# Designing a minibinder for a FAS1-like dehydratase domain

The target is a FAS1-like dehydratase domain-containing protein from Chloroflexota.

Target sequence: MNIKYAKKELDREYYSGPFLITEKLIAQFKNLNITKNQSSIFDNNVSSAEICNLFMPSLHKPDIKIEFGNLVFFAGQTMDLLSDVSSGDTLTASTKLSNVYSKTGRSGKMVFIEWKIIFKNQKNEYVSKIKESFVRIET

Starting binder: DDDDFDDDFDDDFRGRPGGRRVRYEPLLPPSDPEYRPAAAEYLAQFREVKREPLSPEERDLRERILLLAFWRSMMRRVEIQ

Modelled complex:
């Protein structure tokens, strides 16, 4: 497995935030949990900690200069839900590149990039831990 | 190998007391011909239309909500026991 990328970035932590949790943000997140195709199911099972997904676009992710693939897709996300979130909370996130590896699939070689994200509140308590993956392919 | 399903997660994500775990998986593989048209159709619902004025904070919140809504519309949510 010989994937060329900026290996110095592996396990290096980057911080984002603070992110203020307001009543309006919570209300709109709750309203979002009712989708046009799957109403109430998300409302019953969605933790307040999943509000962290609203801040994923603001995270500092370094360019790791992967020398493979002309297309990039989201490949999945696993989230541990550790503490509830309330109005007035302030969240901070740490982000790190945790793995780069390849697999051969039906369409050829794929390179997966895994990021680990940890959200903590103002009391330094864990709110969520997120592992998300992207896949690069060549066409 | 059964361990590949579970061992793709690192150990600091496993076995935490009192925590729930969820997984978001794409409904369609990104290489599926239906994926790109479905994404384009969804985003077209949010094309710029003249709207009432929003403060910078309200615009930021709206954009975050719309982006997350789009992302979740393309996902299956599974709670892992």
């Amino acid at each position: 497995m010989n994937i060329k990328y900026a290996k110095k970035e592996l396990d290096r932590e980057y911080y984002s935030g603070p992110f203020l949790i307001t009543e309006k943000l919570i209300a709109q997140f709750k309203n979002l949990n009712i989708t046009k195709n799957q109403s109430s199911i998300f409302d019953n099972n969605v933790s307040s900690a999943e509000i962290c997904n609203l801040f994923m676009p603001s995270l500092h992710k370094p360019d790791i200069k992967i020398e493979f693939g002309n297309l990039v897709f989201f490949a999945g996300q696993t989230m541990d839900l550790l503490s509830d979130v309330s109005s007035g909370d302030t969240l901070t996130a740490s982000t790190k590149l945790s793995n780069v590896y390849s697999k051969t699939g039906r369409s050829g070689k794929m390179v997966f990039i895994e990021w680990k994200i940890i959200f903590k509140n103002q009391k330094n308590e864990y709110v969520s831990k997120i592992k998300e993956s992207f896949v690069r392919i060549e066409t | 190998d059964d361990d590949d399903f579970d061992d793709d997660f690192d150990d600091d994500f496993r076995g935490r007391p009192g925590g729930r775990r969820v997984r978001y998986e794409p409904l369609l593989p990104p290489s599926d011909p239906e994926y790109r048209p479905a994404a384009a159709e969804y985003l077209a619902q949010f094309r710029e239309v003249k709207r009432e004025p929003l403060s910078p904070e309200e615009r930021d919140l709206r954009e975050r909500i719309l982006l997350l809504a789009f992302w979740r519309s393309m996902m299956r949510r599974v709670e892992i026991q």

All structures and changes in binding described here come from prediction, not experiment.

## The third helix and a loop

What happens when R64Y puts an aromatic ring on the binder's third helix? Computed binding goes down sharply. The arginine hydrogen-bonds to target S58 and the backbone of target L54, whereas the tyrosine only rests against target P57. The binder also shifts and loses its salt bridge to target K24, suggesting that R64 helps position the helix. The starting design remains the template, the best design so far, from which each variant is made.

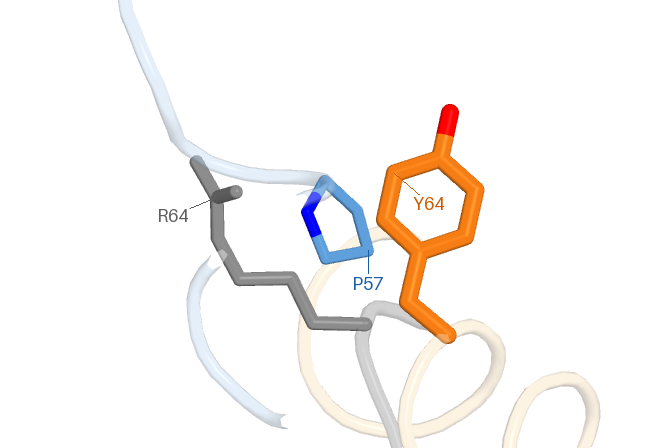
R64Y beside target P57, with the old binder laid onto the new pose, the old side chain in gray, the new one in orange and the target residue in blue. These views use one predicted model apiece and draw its polar contacts as dashes; the text goes by what most predictions agree on, which may be fewer bonds.

Does it matter if E52A trims a glutamate in a binder loop? The variant is superior by the score and becomes the template. Neither side chain has a lasting contact with the target, so the contacts do not explain the gain.

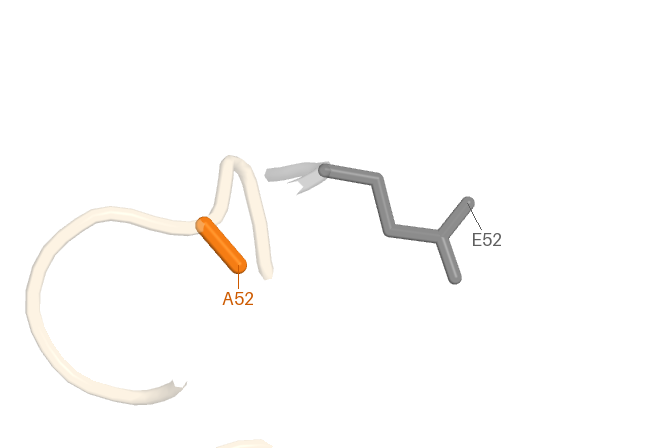
E52A, with no target residue near enough to draw.

## The strands and the helices around them

How does the binder fare with Y24Q in its first strand and R77V in its second? Computed binding drops steeply, and the pair is discarded. In the template, Y24 hydrogen-bonds to target E50 and pairs its backbone with target Q77. Binder R77 forms a salt bridge to the same E50, bonds to the backbone of target N45 and lies against target F42 and V46.

The variant cannot be placed reliably on the target, so its contacts are unknown. Replacing both partners of E50 is a plausible cause, but neither substitution can be blamed alone.

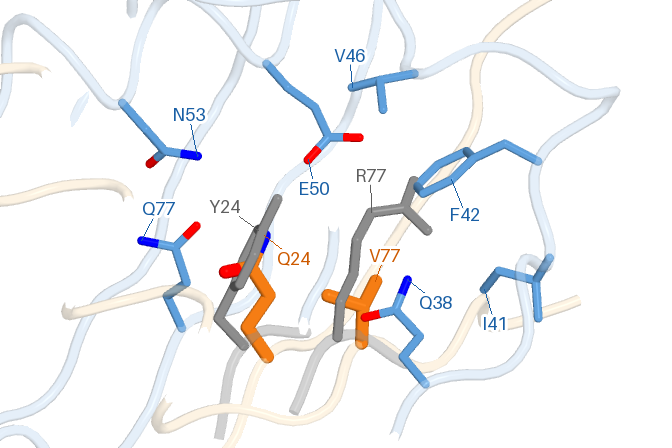
Y24Q and R77V among target residues including F42, V46, E50 and Q77.

What if F13K in the first helix accompanies W71F in the third? Computed binding is about the same, and the template stays. Lysine gives up the packing of F13 against target T78, D80 and K131. The smaller ring at binder position 71 keeps target F74 but loses target N53 and Q77. Those contacts appear dispensable, at least in this combination.

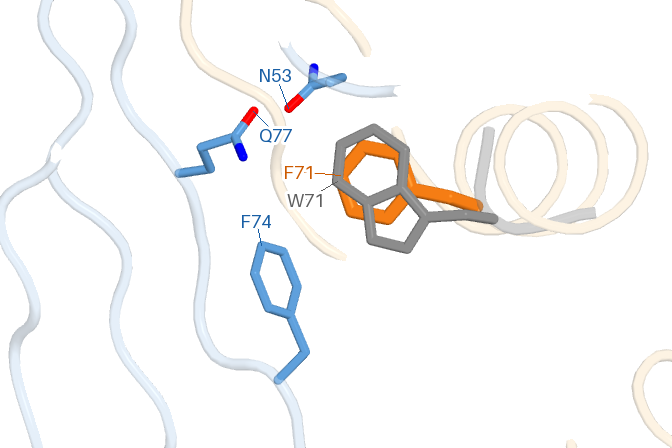
W71F with target N53, F74 and Q77.

What comes of changing two neighbors in the first strand, with R21L and V22K? This variant is far inferior by the score. Leucine still lies against target T78 and D80 but cannot form the arginine's salt bridge to D80. Lysine keeps the valine's backbone bond to target M79 and its packing against target L81, and adds salt bridges to target D43 and E50.

Meanwhile, binder R20 and R77 both lose their hydrogen bonds to the backbone of target N45. The lysine may be intruding on a polar network those arginines already serve, so that its new salt bridges come at too high a price.

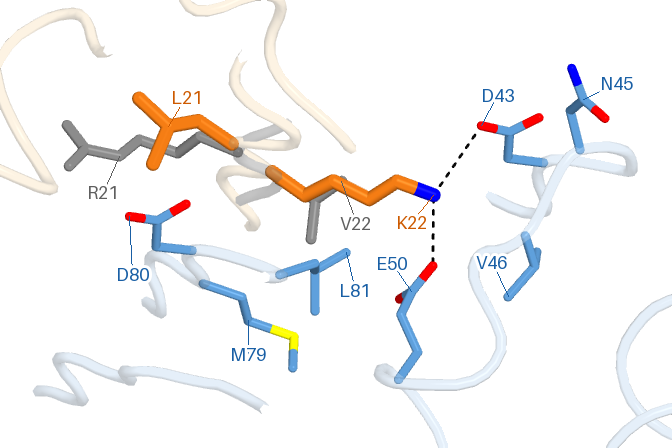
R21L and V22K near target D43, N45, E50, M79, D80 and L81.

And if R21M is paired with D11Y in the first helix? The score shows no real difference, so neither is kept. Binder position 11 has no stable contact with the target in either form. Methionine, like leucine, touches target T78 and D80 without the salt bridge. That bridge therefore seems optional, which makes V22K the likelier cause of the previous loss, although it is not tested alone.

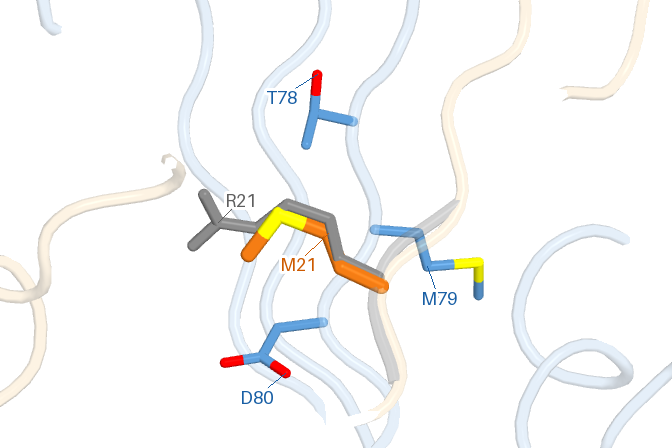
R21M alongside target T78, M79 and D80.

Does a positive charge in the second strand, from I80K, make a difference? Computed binding holds level, leaving the template in place. The isoleucine only grazes target T78, and the lysine finds no regular partner. Binder W71 loses its contact with target N53, again at no evident cost.

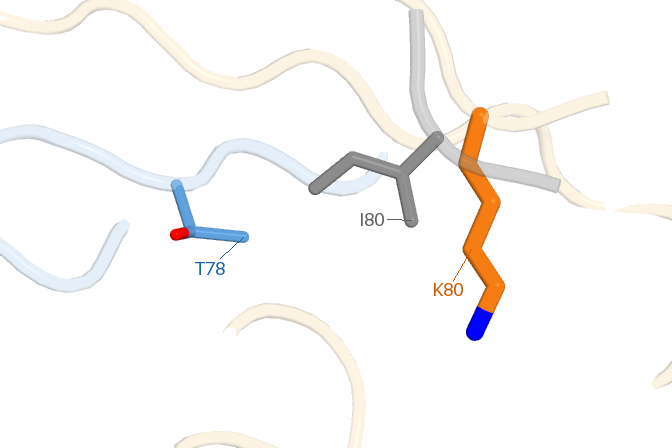
I80K next to target T78.

What follows from L27A in a loop together with R72L in the third helix? Computed binding goes up, and both substitutions join E52A in the template. Binder position 27 makes no persistent target contact before or after. At position 72, arginine hydrogen-bonds to target N33 and leans on target F42, while leucine settles against target L32. Binder Y24 also gains a hydrogen bond to target N53.

Leucine may suit this spot because it extends the nonpolar patch where binder L68 already meets target L32. Since the substitutions arrive together, however, the credit belongs to the pair.

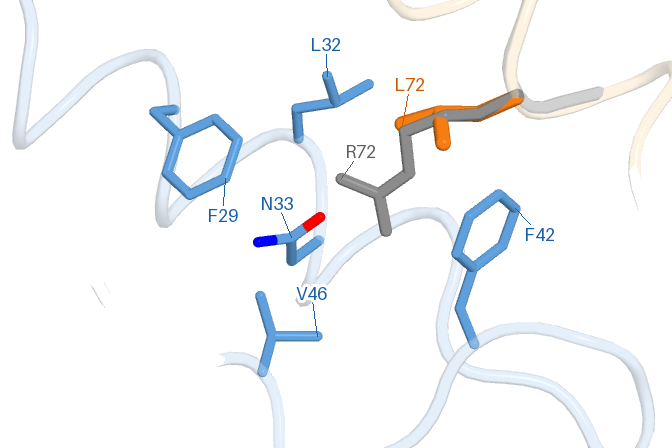
R72L amid target F29, L32, N33, F42 and V46.

What does one extra methyl group do, when G19A adds it to the loop before the first strand? The variant roughly ties with the template by the score and is set aside. Alanine brushes target L81, where glycine has no sustained contact. Elsewhere, binder R16 gains target L82, while binder F5 and R23 lose some packing, with no apparent net effect.

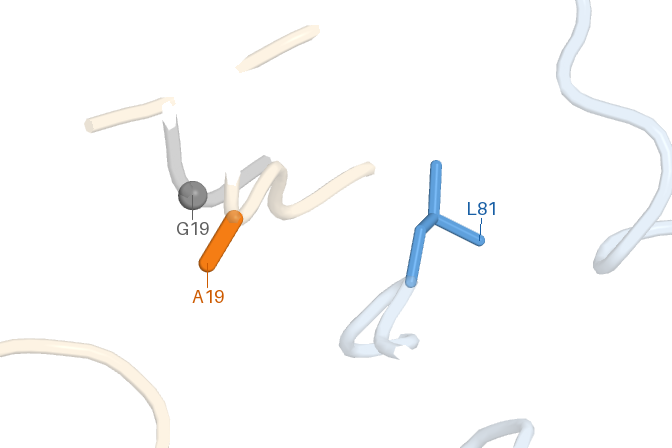
G19A close to target L81.

## Along the helical contacts

Can the interface tell two isomers apart, as with L68I in the third helix? It can: computed binding goes down, and leucine stays. L68 reaches target F29, L32, N53 and L54, but isoleucine keeps only N53 and L54. The binder also loses salt bridges to target K24 and K129. Isoleucine branches closer to the backbone, so its shape probably fits this hydrophobic patch less well, despite the similar chemistry.

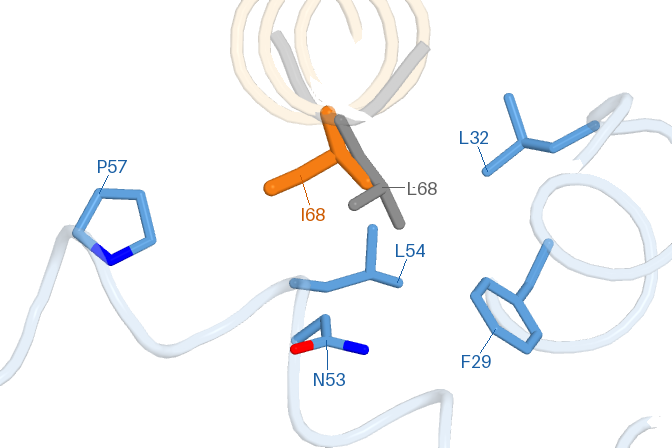
L68I facing target F29, L32, N53, L54 and P57.

How about shortening an acidic side chain on the same helix with E58D? Computed binding is essentially unchanged, and the template keeps glutamate. Both residues form a salt bridge with target K24, whose long, flexible side chain can presumably accommodate either length.

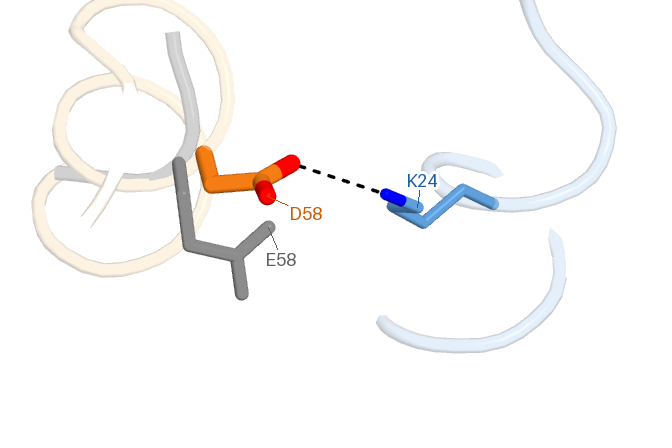
E58D opposite target K24.

What is the effect of K50E in the binder's second helix, combined with S73A in its third? The pair is neither superior nor inferior by the score and is not carried forward. The charge reversal occurs at a position with no settled target contact, and alanine removes only the serine's faint touch on target K36. Binder F13 also slips off target K129 without a clear penalty.

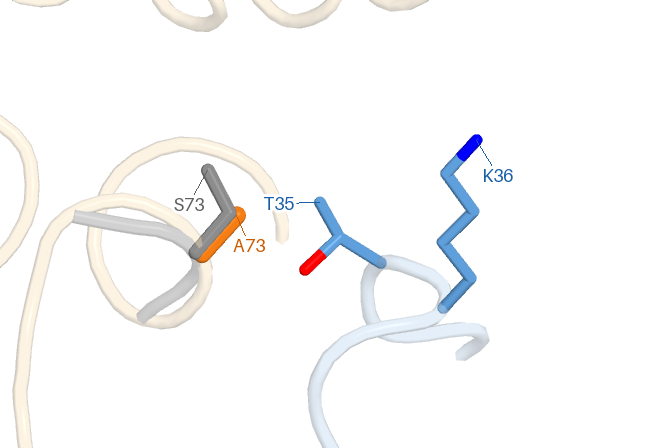
S73A near target T35 and K36.

Does it matter when L67R swaps a nonpolar residue on the third helix for a charged one? Computed binding hardly moves, so the template stands. Leucine and arginine both lie against target P57, probably because the hydrocarbon stem of arginine can stand in for a nonpolar side chain.

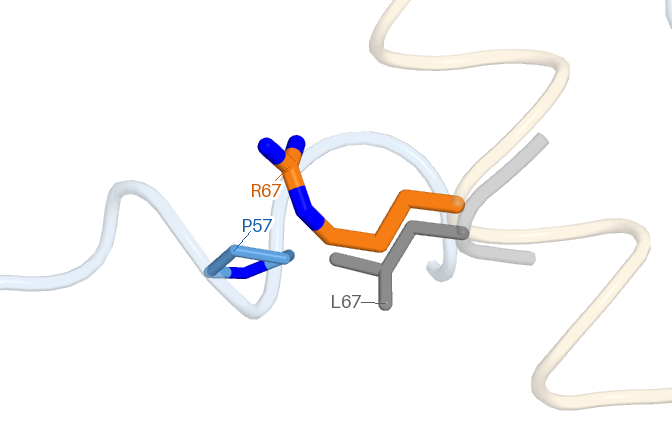
L67R beside target P57.

Over on the first helix, what happens when F9Y adds a hydroxyl group? By the score, the variant is on a par with the template, which is retained. Phenylalanine sits against target K116, I118, K129 and I130. Tyrosine keeps K129 but otherwise moves to target D80 and L82, hydrogen-bonding to D80. Binder F5 loses target K96, and binder D12 loses its salt bridge to K129. The new hydrogen bond seems to be part of an even trade.

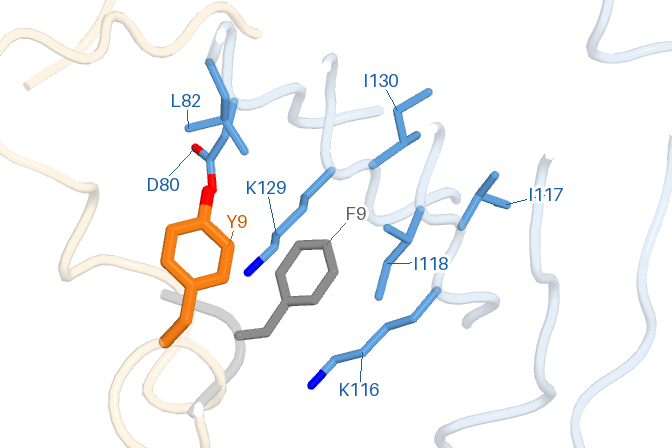
F9Y among target residues including D80, L82, K116, I118 and K129.

Does L67R behave differently when I65L joins it on the third helix? Computed binding again stays about where it is, and neither substitution is adopted. Leucine at 65 covers target Q28 and L54 just as isoleucine does, and the arginine still meets target P57, though binder L61 loses target L25. Branching appears to matter less here than at binder position 68.

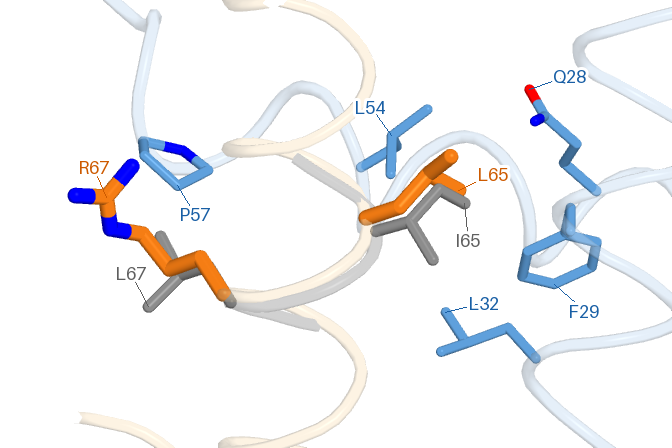
I65L and L67R with target Q28, F29, L32, L54 and P57.

What about a larger ring on the first helix, through F9W? The result is comparable by the score, so phenylalanine remains. Tryptophan preserves the packing against target K116, I118, K129 and I130, and its backbone adds a hydrogen bond to K129. Binder R16 picks up target L82 while binder F5 lets go of I118. This surface seems to accept different aromatic rings without much preference.

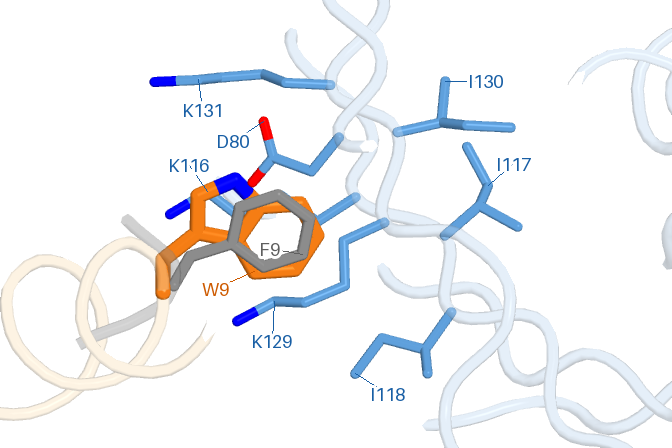
F9W surrounded by target residues including K116, I118, K129 and I130.

## The strand edge and the third helix

How does the design respond to R20H in the first strand plus L72F in the third helix? It is inferior by the score, and the pair is dropped. Histidine maintains the backbone pairing with target L81, but loses the arginine's packing there and its hydrogen bond to the backbone of target N45. Phenylalanine keeps target L32 and adds target F29. The lost arginine contacts offer the simpler explanation, although a poor fit of the bulkier ring cannot be excluded.

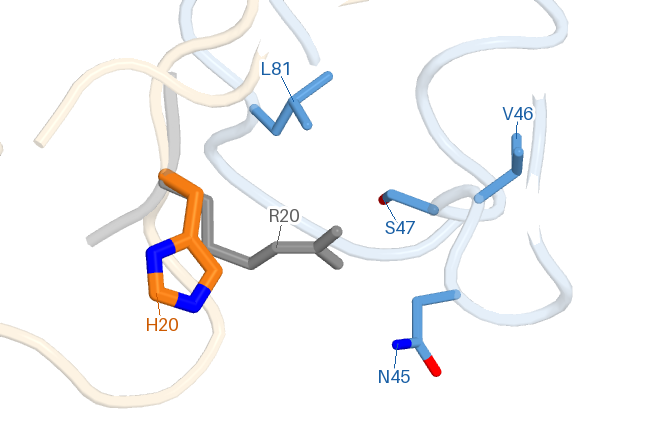
R20H near target N45, V46, S47 and L81.

What if I65V removes a carbon from a side chain on the third helix? Computed binding shows no clear change, and isoleucine is kept. Valine still touches target Q28 and exchanges target L54 for L32, while binder F5 loses target I118. As with leucine, another aliphatic residue seems to serve about equally well.

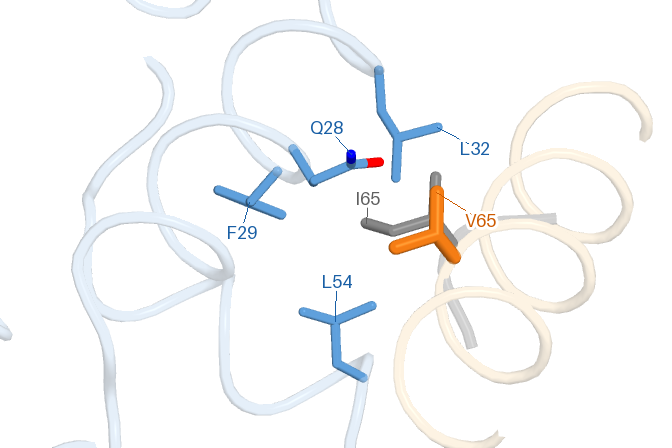
I65V with target Q28, F29, L32 and L54.

## The interface as a whole

The best design carries L27A, E52A and R72L, and its computed binding is far above that of the starting binder.

Final binder: DDDDFDDDFDDDFRGRPGGRRVRYEPALPPSDPEYRPAAAEYLAQFREVKRAPLSPEERDLRERILLLAFWLSMMRRVEIQ

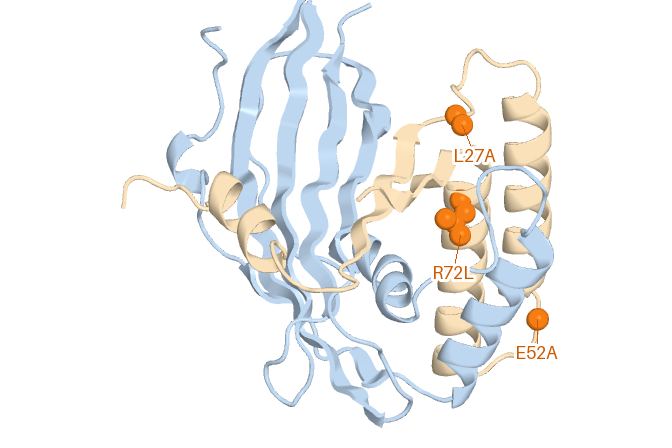
The final complex, with the target in pale blue, the binder in pale orange and the side chains changed by L27A, E52A and R72L as orange spheres.

The predictions favor a binder whose first strand pairs its backbone, at positions 20, 22 and 24, with target L81, M79 and Q77. Around that pairing, they favor keeping binder R20 and R77 within reach of target N45, a small nonpolar residue at 22, and Y24 bonded to target E50 and N53. These preferences are inferred from paired substitutions.

On the third helix, the favored residues are arginine at 64, for hydrogen bonds to target L54 and S58, and leucine at 68, for the patch formed by target F29, L32 and L54. Leucine at binder position 72 is favored together with alanine at 27, and alanine at 52 helps for reasons the contacts do not reveal. There is more freedom elsewhere on the binder, with different aromatic rings accepted at 9, either acid at 58, several aliphatic residues at 65, and leucine or arginine at 67.

The predictions discourage tyrosine at 64, isoleucine at 68, replacing Y24 and R77 together, and probably lysine at 22 and histidine at 20. Against this target, a new salt bridge or hydrogen bond should be weighed against the contacts it displaces.